Side-chain substitutions in a nanobody against a Spo0A C-terminal domain-containing protein

The surface this nanobody covers is mostly helical, with loop residues at both ends of the target chain. The target is a sporulation initiation factor Spo0A C-terminal domain-containing protein from Bacillota, and the sequence may represent just one domain. All structures and binding effects here are computed, not observed.

Target sequence: MRNFDEILAKIARDNGTTPEDVLHEMQVAIDNAYDHHDQEAQQLWDKMTFKGDRPTPEEFIFQVAMMLDEGNVILQ

Starting nanobody: EVQLVESGGGLVQPGRSLTLSCAASGFYLSIFVIGWYRQAPGKQRELVAAILLDEPKVADSVKGRFTISRDNAKNSIYLQMNSLRPEDTALYYCAALTMSTLRRYWGQGTQVTVSS

Co-folded model of the target and the binder:
Amino acid sequence: MRNFDEILAKIARDNGTTPEDVLHEMQVAIDNAYDHHDQEAQQLWDKMTFKGDRPTPEEFIFQVAMMLDEGNVILQ
Amino acid sequence: EVQLVESGGGLVQPGRSLTLSCAASGFYLSIFVIGWYRQAPGKQRELVAAILLDEPKVADSVKGRFTISRDNAKNSIYLQMNSLRPEDTALYYCAALTMSTLRRYWGQGTQVTVSS
């Protein structure tokens, strides 16, 4: 996984915004997904760990990357 | 709501190349994993290649032959398939996972047949 800050910067450039805005939007999206508990989403949340009550964007993305690398394909 | 539309499949001879395209609708933050799966008759669906945000990942079975790329201006991804072999024959699906809902989306699939 490339550096998280570099990923944010690239997404910001591609969308004409700031890395701070991208990070905020990621947290909003993650918070919304965490607060909704359909069966499909719950399967992914069950595989995750985080420091606080909910994951930060960096924690979330890192764990998804590990799932892809292990062949535990989220999309199957 | 994400919609995925694949194109570019067809019948090709071994050793030739194809490029698959997948056009996606949605905001960039809505789709945080997007990629290609394939399913040959009688086999389980398997990951071919995916992009996690900006990081490409390619399955070992096709590494060195297949390359995935994204064009954010067109909200599209591409699978460049080189040195095609008969065992690459499969129905290729574009698939996505959205961040905001953690929902999975699948395209209809595009057939790739590698045969003489």

Residues are numbered sequentially along each chain, not by an antibody convention. Each candidate makes one substitution in the running best, which at first is the starting nanobody.

Does R104M, in CDR3, make the nanobody a weaker binder? No, predicted binding is essentially unchanged, and arginine stays. Methionine gives up a salt bridge to target E40 and a hydrogen bond to the backbone of target I74, keeping contact with target L75. Those polar links apparently add little on balance.

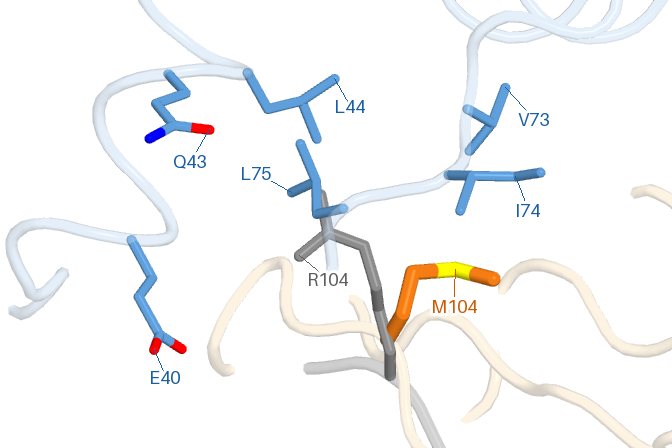
R104M beside target E40, I74 and L75, with the old side chain in gray, the new one in orange and target residues in blue. In every panel, a dashed line is a polar contact in that particular model; only those that persist from model to model count as bonds in the text.

Suppose K57F were present in CDR2. Would the binder be poorer? No, it is predicted to be better, and F57 is carried forward. The ring lies against target A65, L68 and D69, as lysine does, but cannot form lysine's salt bridge to D69. Covering this partly nonpolar patch seems worth more than pairing the charges.

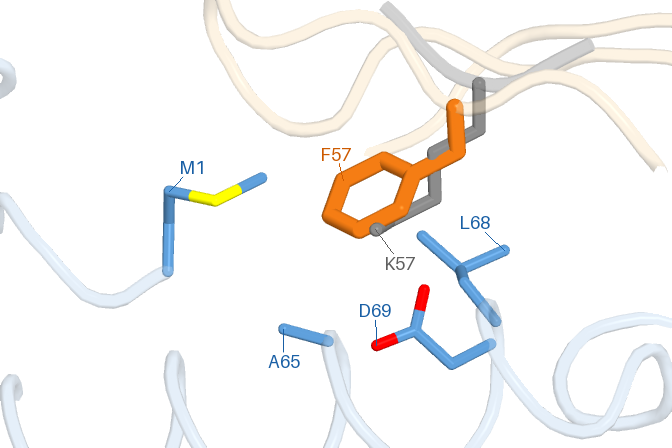
K57F with target A65, L68 and D69.

Would the L29G candidate outcompete the running best? No, it would be expected to lose. This CDR1 leucine has no stable target contact in the running best, and glycine only grazes target N15, so direct contacts do not explain the decline. Glycine may make the loop too flexible.

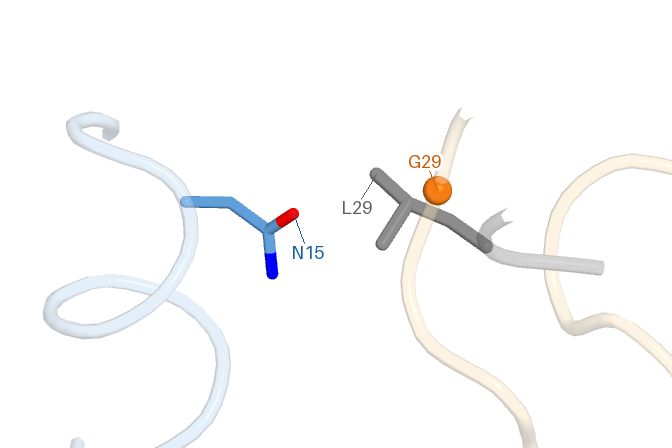
L29G near target N15.

If S100T were adopted in CDR3, would it be worth keeping? No, predicted binding declines. Threonine retains the backbone hydrogen bond to target N32, but loses serine's contact with target A29 and its main-chain hydrogen bond with target A33. Branching so close to the backbone may disturb that pairing.

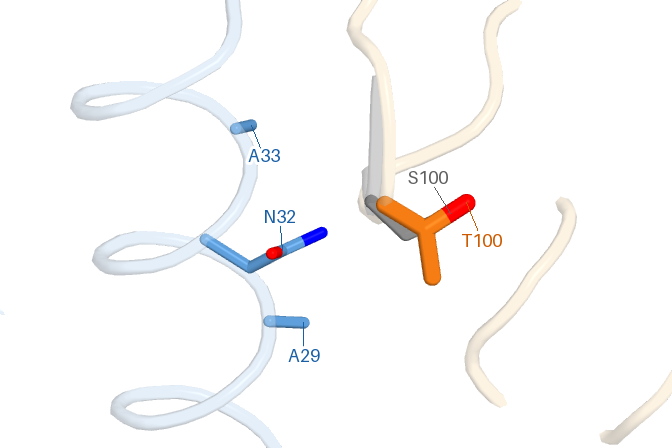
S100T with target A29, N32 and A33.

Does E55Y weaken the binder? Yes, by prediction it does. In CDR2, glutamate rests against target M1, whereas tyrosine meets target I7, and binder L53 loses touch with target M26. The bulky ring may unsettle the loop beside the target's amino terminus.

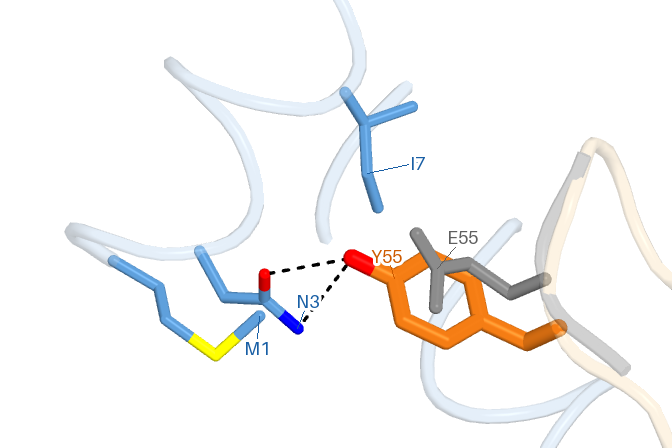
E55Y near target M1 and I7.

Suppose CDR3 carried R103L. Would binding be poorer? Yes, the modelled binding is poorer. Arginine has no persistent partner at this stage and leucine merely brushes target D38, so the contacts offer little explanation. Losing a positive charge near an acidic residue is a possible cause.

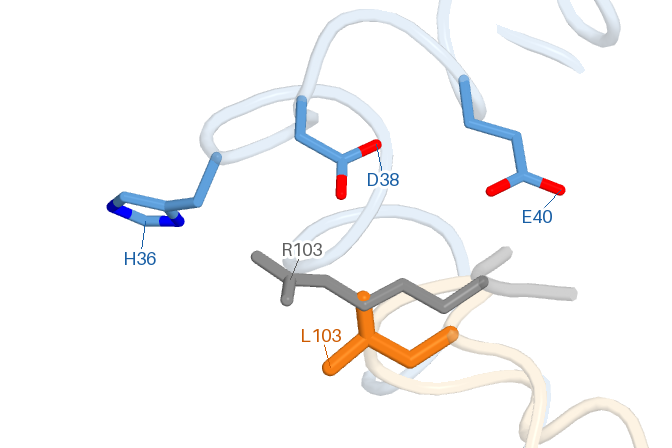
R103L near target H36, D38 and E40.

Would D54V let the nanobody outcompete the running best? Yes, it is predicted to, and V54 joins F57 in the running best. This CDR2 aspartate forms a salt bridge with target K10 but also sits close to the negative charge of target D14. Valine still touches K10, and relief from the repulsion plausibly outweighs the lost bridge.

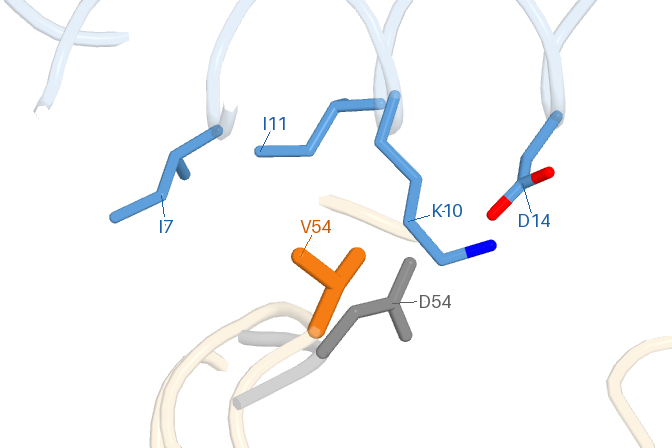
D54V with target K10, I11 and D14.

Would R103N be worth adopting? No, computed binding falls sharply. In the current running best, arginine forms a salt bridge with target D38, which the shorter, neutral asparagine hardly reaches. Together with the leucine result, this suggests that a long, positive side chain matters here.

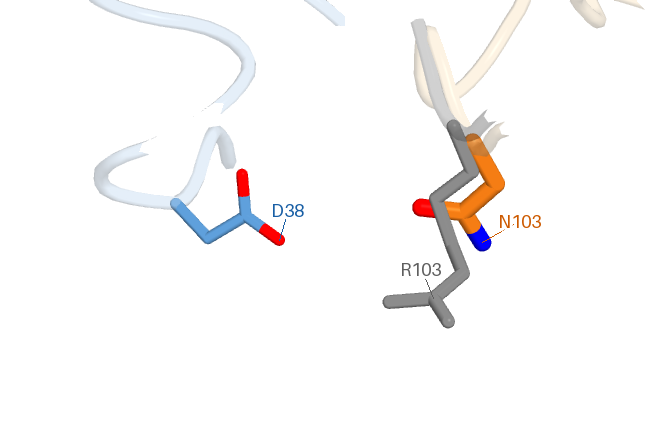
R103N beside target D38.

Does E55W make for a weaker binder? Yes, a much weaker one in the prediction. Glutamate now touches target M1, R2 and I7 and forms a salt bridge with R2. With tryptophan, the nanobody docks differently, placing the ring against target I11, N15, D21, V22 and E25. As with tyrosine, an aromatic ring seems ill suited to the original site.

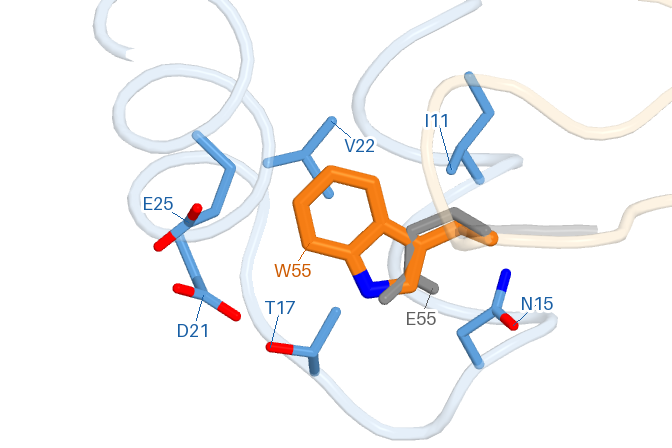
E55W with target I11, N15, D21, V22 and E25, the old binder superimposed on the new pose.

Suppose F32L were made in CDR1. Would the nanobody bind more poorly? No, it is predicted to bind far better, and L32 is carried forward. Leucine keeps phenylalanine's contacts with target F60 and V64 but no longer reaches target I61. Meanwhile, binder L29 gains contact with target V22, binder L97 meets target L44, and binder E55 hydrogen-bonds to the backbone of target R2. The smaller side chain may let the surrounding interface settle more snugly.

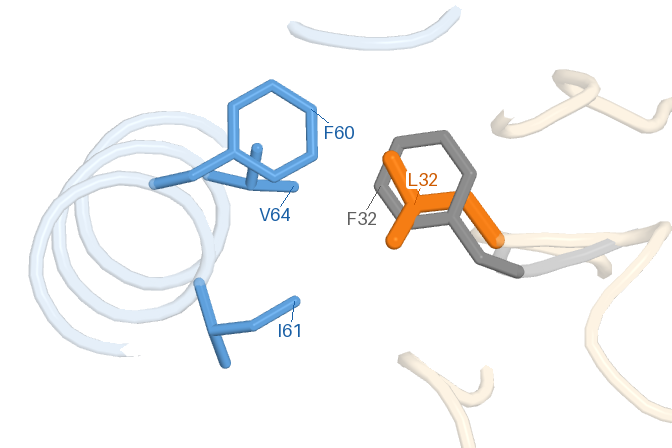
F32L with target F60, I61 and V64.

Would the S100Y candidate outcompete the running best? Probably not, since they look evenly matched in the prediction. Tyrosine lies against target N32 as well as A29 and preserves the backbone hydrogen bonds to target N32 and A33. Size alone is therefore unlikely to be threonine's problem.

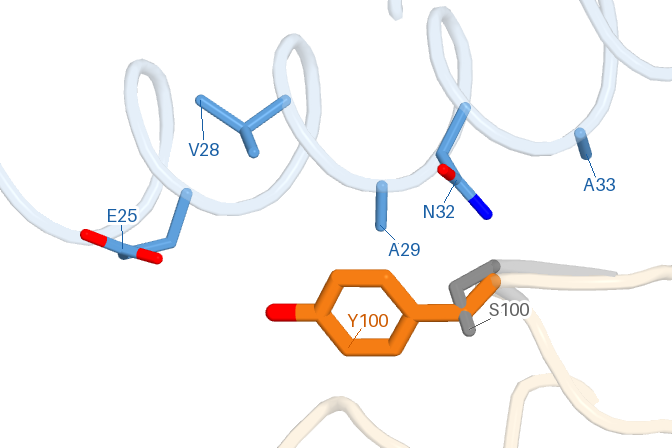
S100Y alongside target A29, N32 and A33.

If R104Q were adopted, would it earn its place? Not especially, because predicted binding barely moves, so arginine remains. Glutamine replaces the salt bridge to target E40 with a hydrogen bond, and touches target L75 instead of L44. Again the charge appears dispensable.

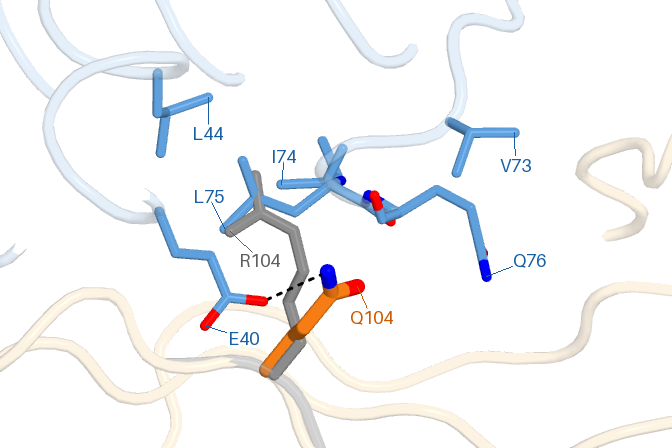
R104Q with target E40, L44 and L75.

Does R104S weaken binding? No, computed binding stays about level, and the running best is unchanged. Serine leaves target E40 and L44 for target L75 and Q76, hydrogen-bonding to the Q76 backbone. The target's tail may adapt to quite different side chains here.

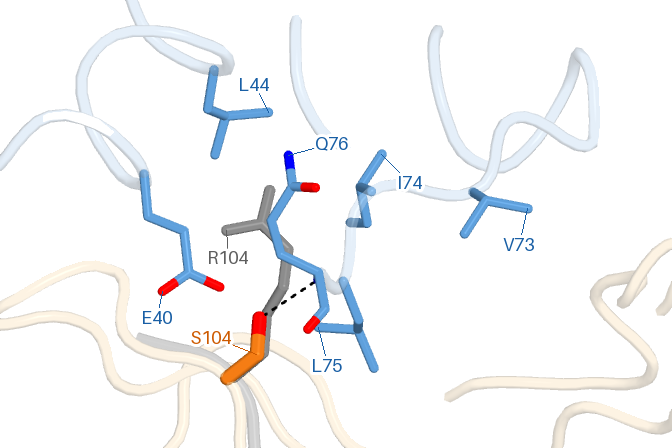
R104S with target E40, L44, L75 and Q76.

Suppose V54R were present. Would the binder be poorer? Yes, far poorer by prediction. Valine now sits against target K10 and I11. Arginine gains a salt bridge to target D14, but loses I11 and brings its positive charge alongside K10. With opposite charges neighbouring each other on this helix, either charge on the binder probably meets some repulsion, which valine avoids.

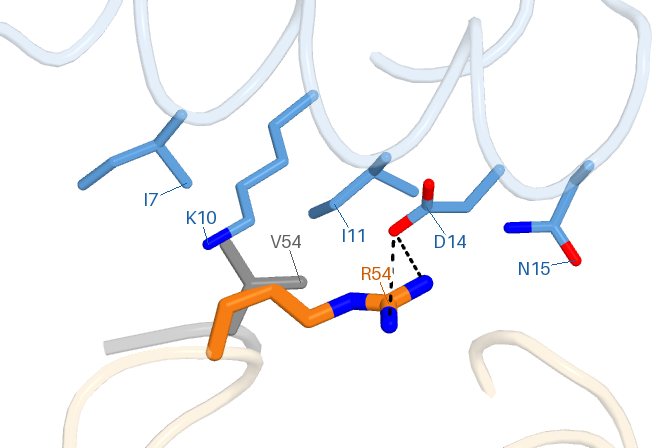
V54R beside target K10, I11 and D14.

Would M99I, in CDR3, give the nanobody an edge over the running best? No, this candidate is expected to lose. Both side chains touch target A29 and I30, but only methionine extends to target M26. Its longer, unbranched chain seems to fit this nonpolar surface better.

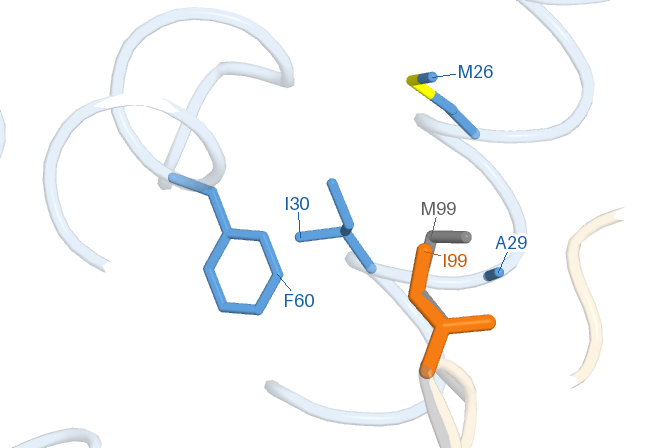
M99I with target M26, A29 and I30.

Would S100G be worth keeping? Not particularly, as modelled binding hardly changes, and serine stays. Glycine gives up contact with target A29 yet holds the backbone hydrogen bonds to target N32 and A33. Of the substitutions here, only threonine loses the A33 bond and only threonine does worse, which suggests that the backbone matters most.

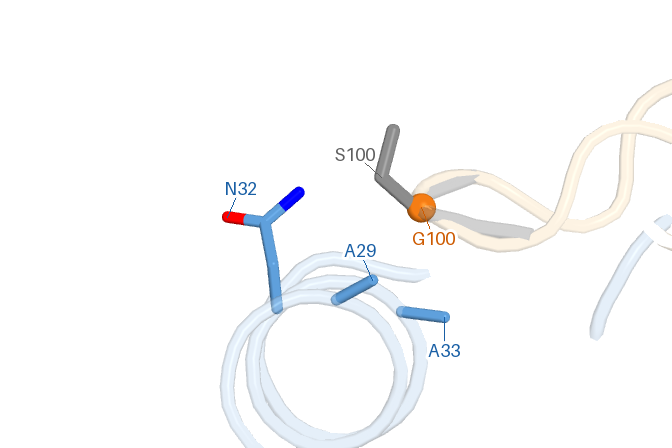
S100G near target A29, N32 and A33.

Does L29W make the nanobody a weaker binder? Yes, it is predicted to be weaker. Leucine by now lies against target V22, E25 and M26, and tryptophan, despite its size, loses V22. Since glycine also does worse, a medium-sized nonpolar side chain seems the best fit.

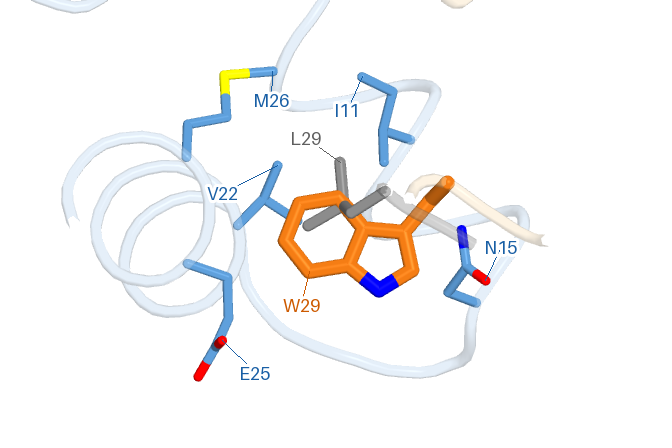
L29W with target V22, E25 and M26.

The best design overall carries K57F, D54V and F32L, and is predicted to bind far better than the starting nanobody, with a confidently modelled interface.

Final nanobody: EVQLVESGGGLVQPGRSLTLSCAASGFYLSILVIGWYRQAPGKQRELVAAILLVEPFVADSVKGRFTISRDNAKNSIYLQMNSLRPEDTALYYCAALTMSTLRRYWGQGTQVTVSS

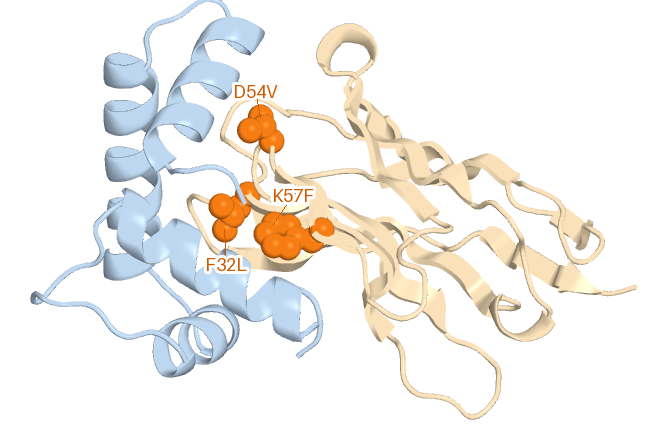
The whole final complex, with the target in pale blue, the binder in pale orange and binder side chains L32, V54 and F57 as orange spheres.

The predictions favor well-fitted nonpolar side chains across the target's helices. On the binder, that means leucine at 32 against target F60 and V64, valine at 54 against target K10 and I11, and phenylalanine at 57 over target A65 and L68. Leucine at 29 and methionine at 99 both reach target M26 and are preferred to the alternatives tried. Binder L52, L53 and L102 extend this nonpolar surface, although no candidate tests them.

Among polar features, the predictions favor binder E55 near target R2, binder R103 near target D38, and a residue at 100 that preserves the backbone bond to target A33. Binder position 104 accepts varied chemistry. They argue against a charge at 54, aromatic rings at 55, neutral replacements at 103, glycine or tryptophan at 29, the bulk of phenylalanine at 32, and branching next to the backbone at 99 or 100.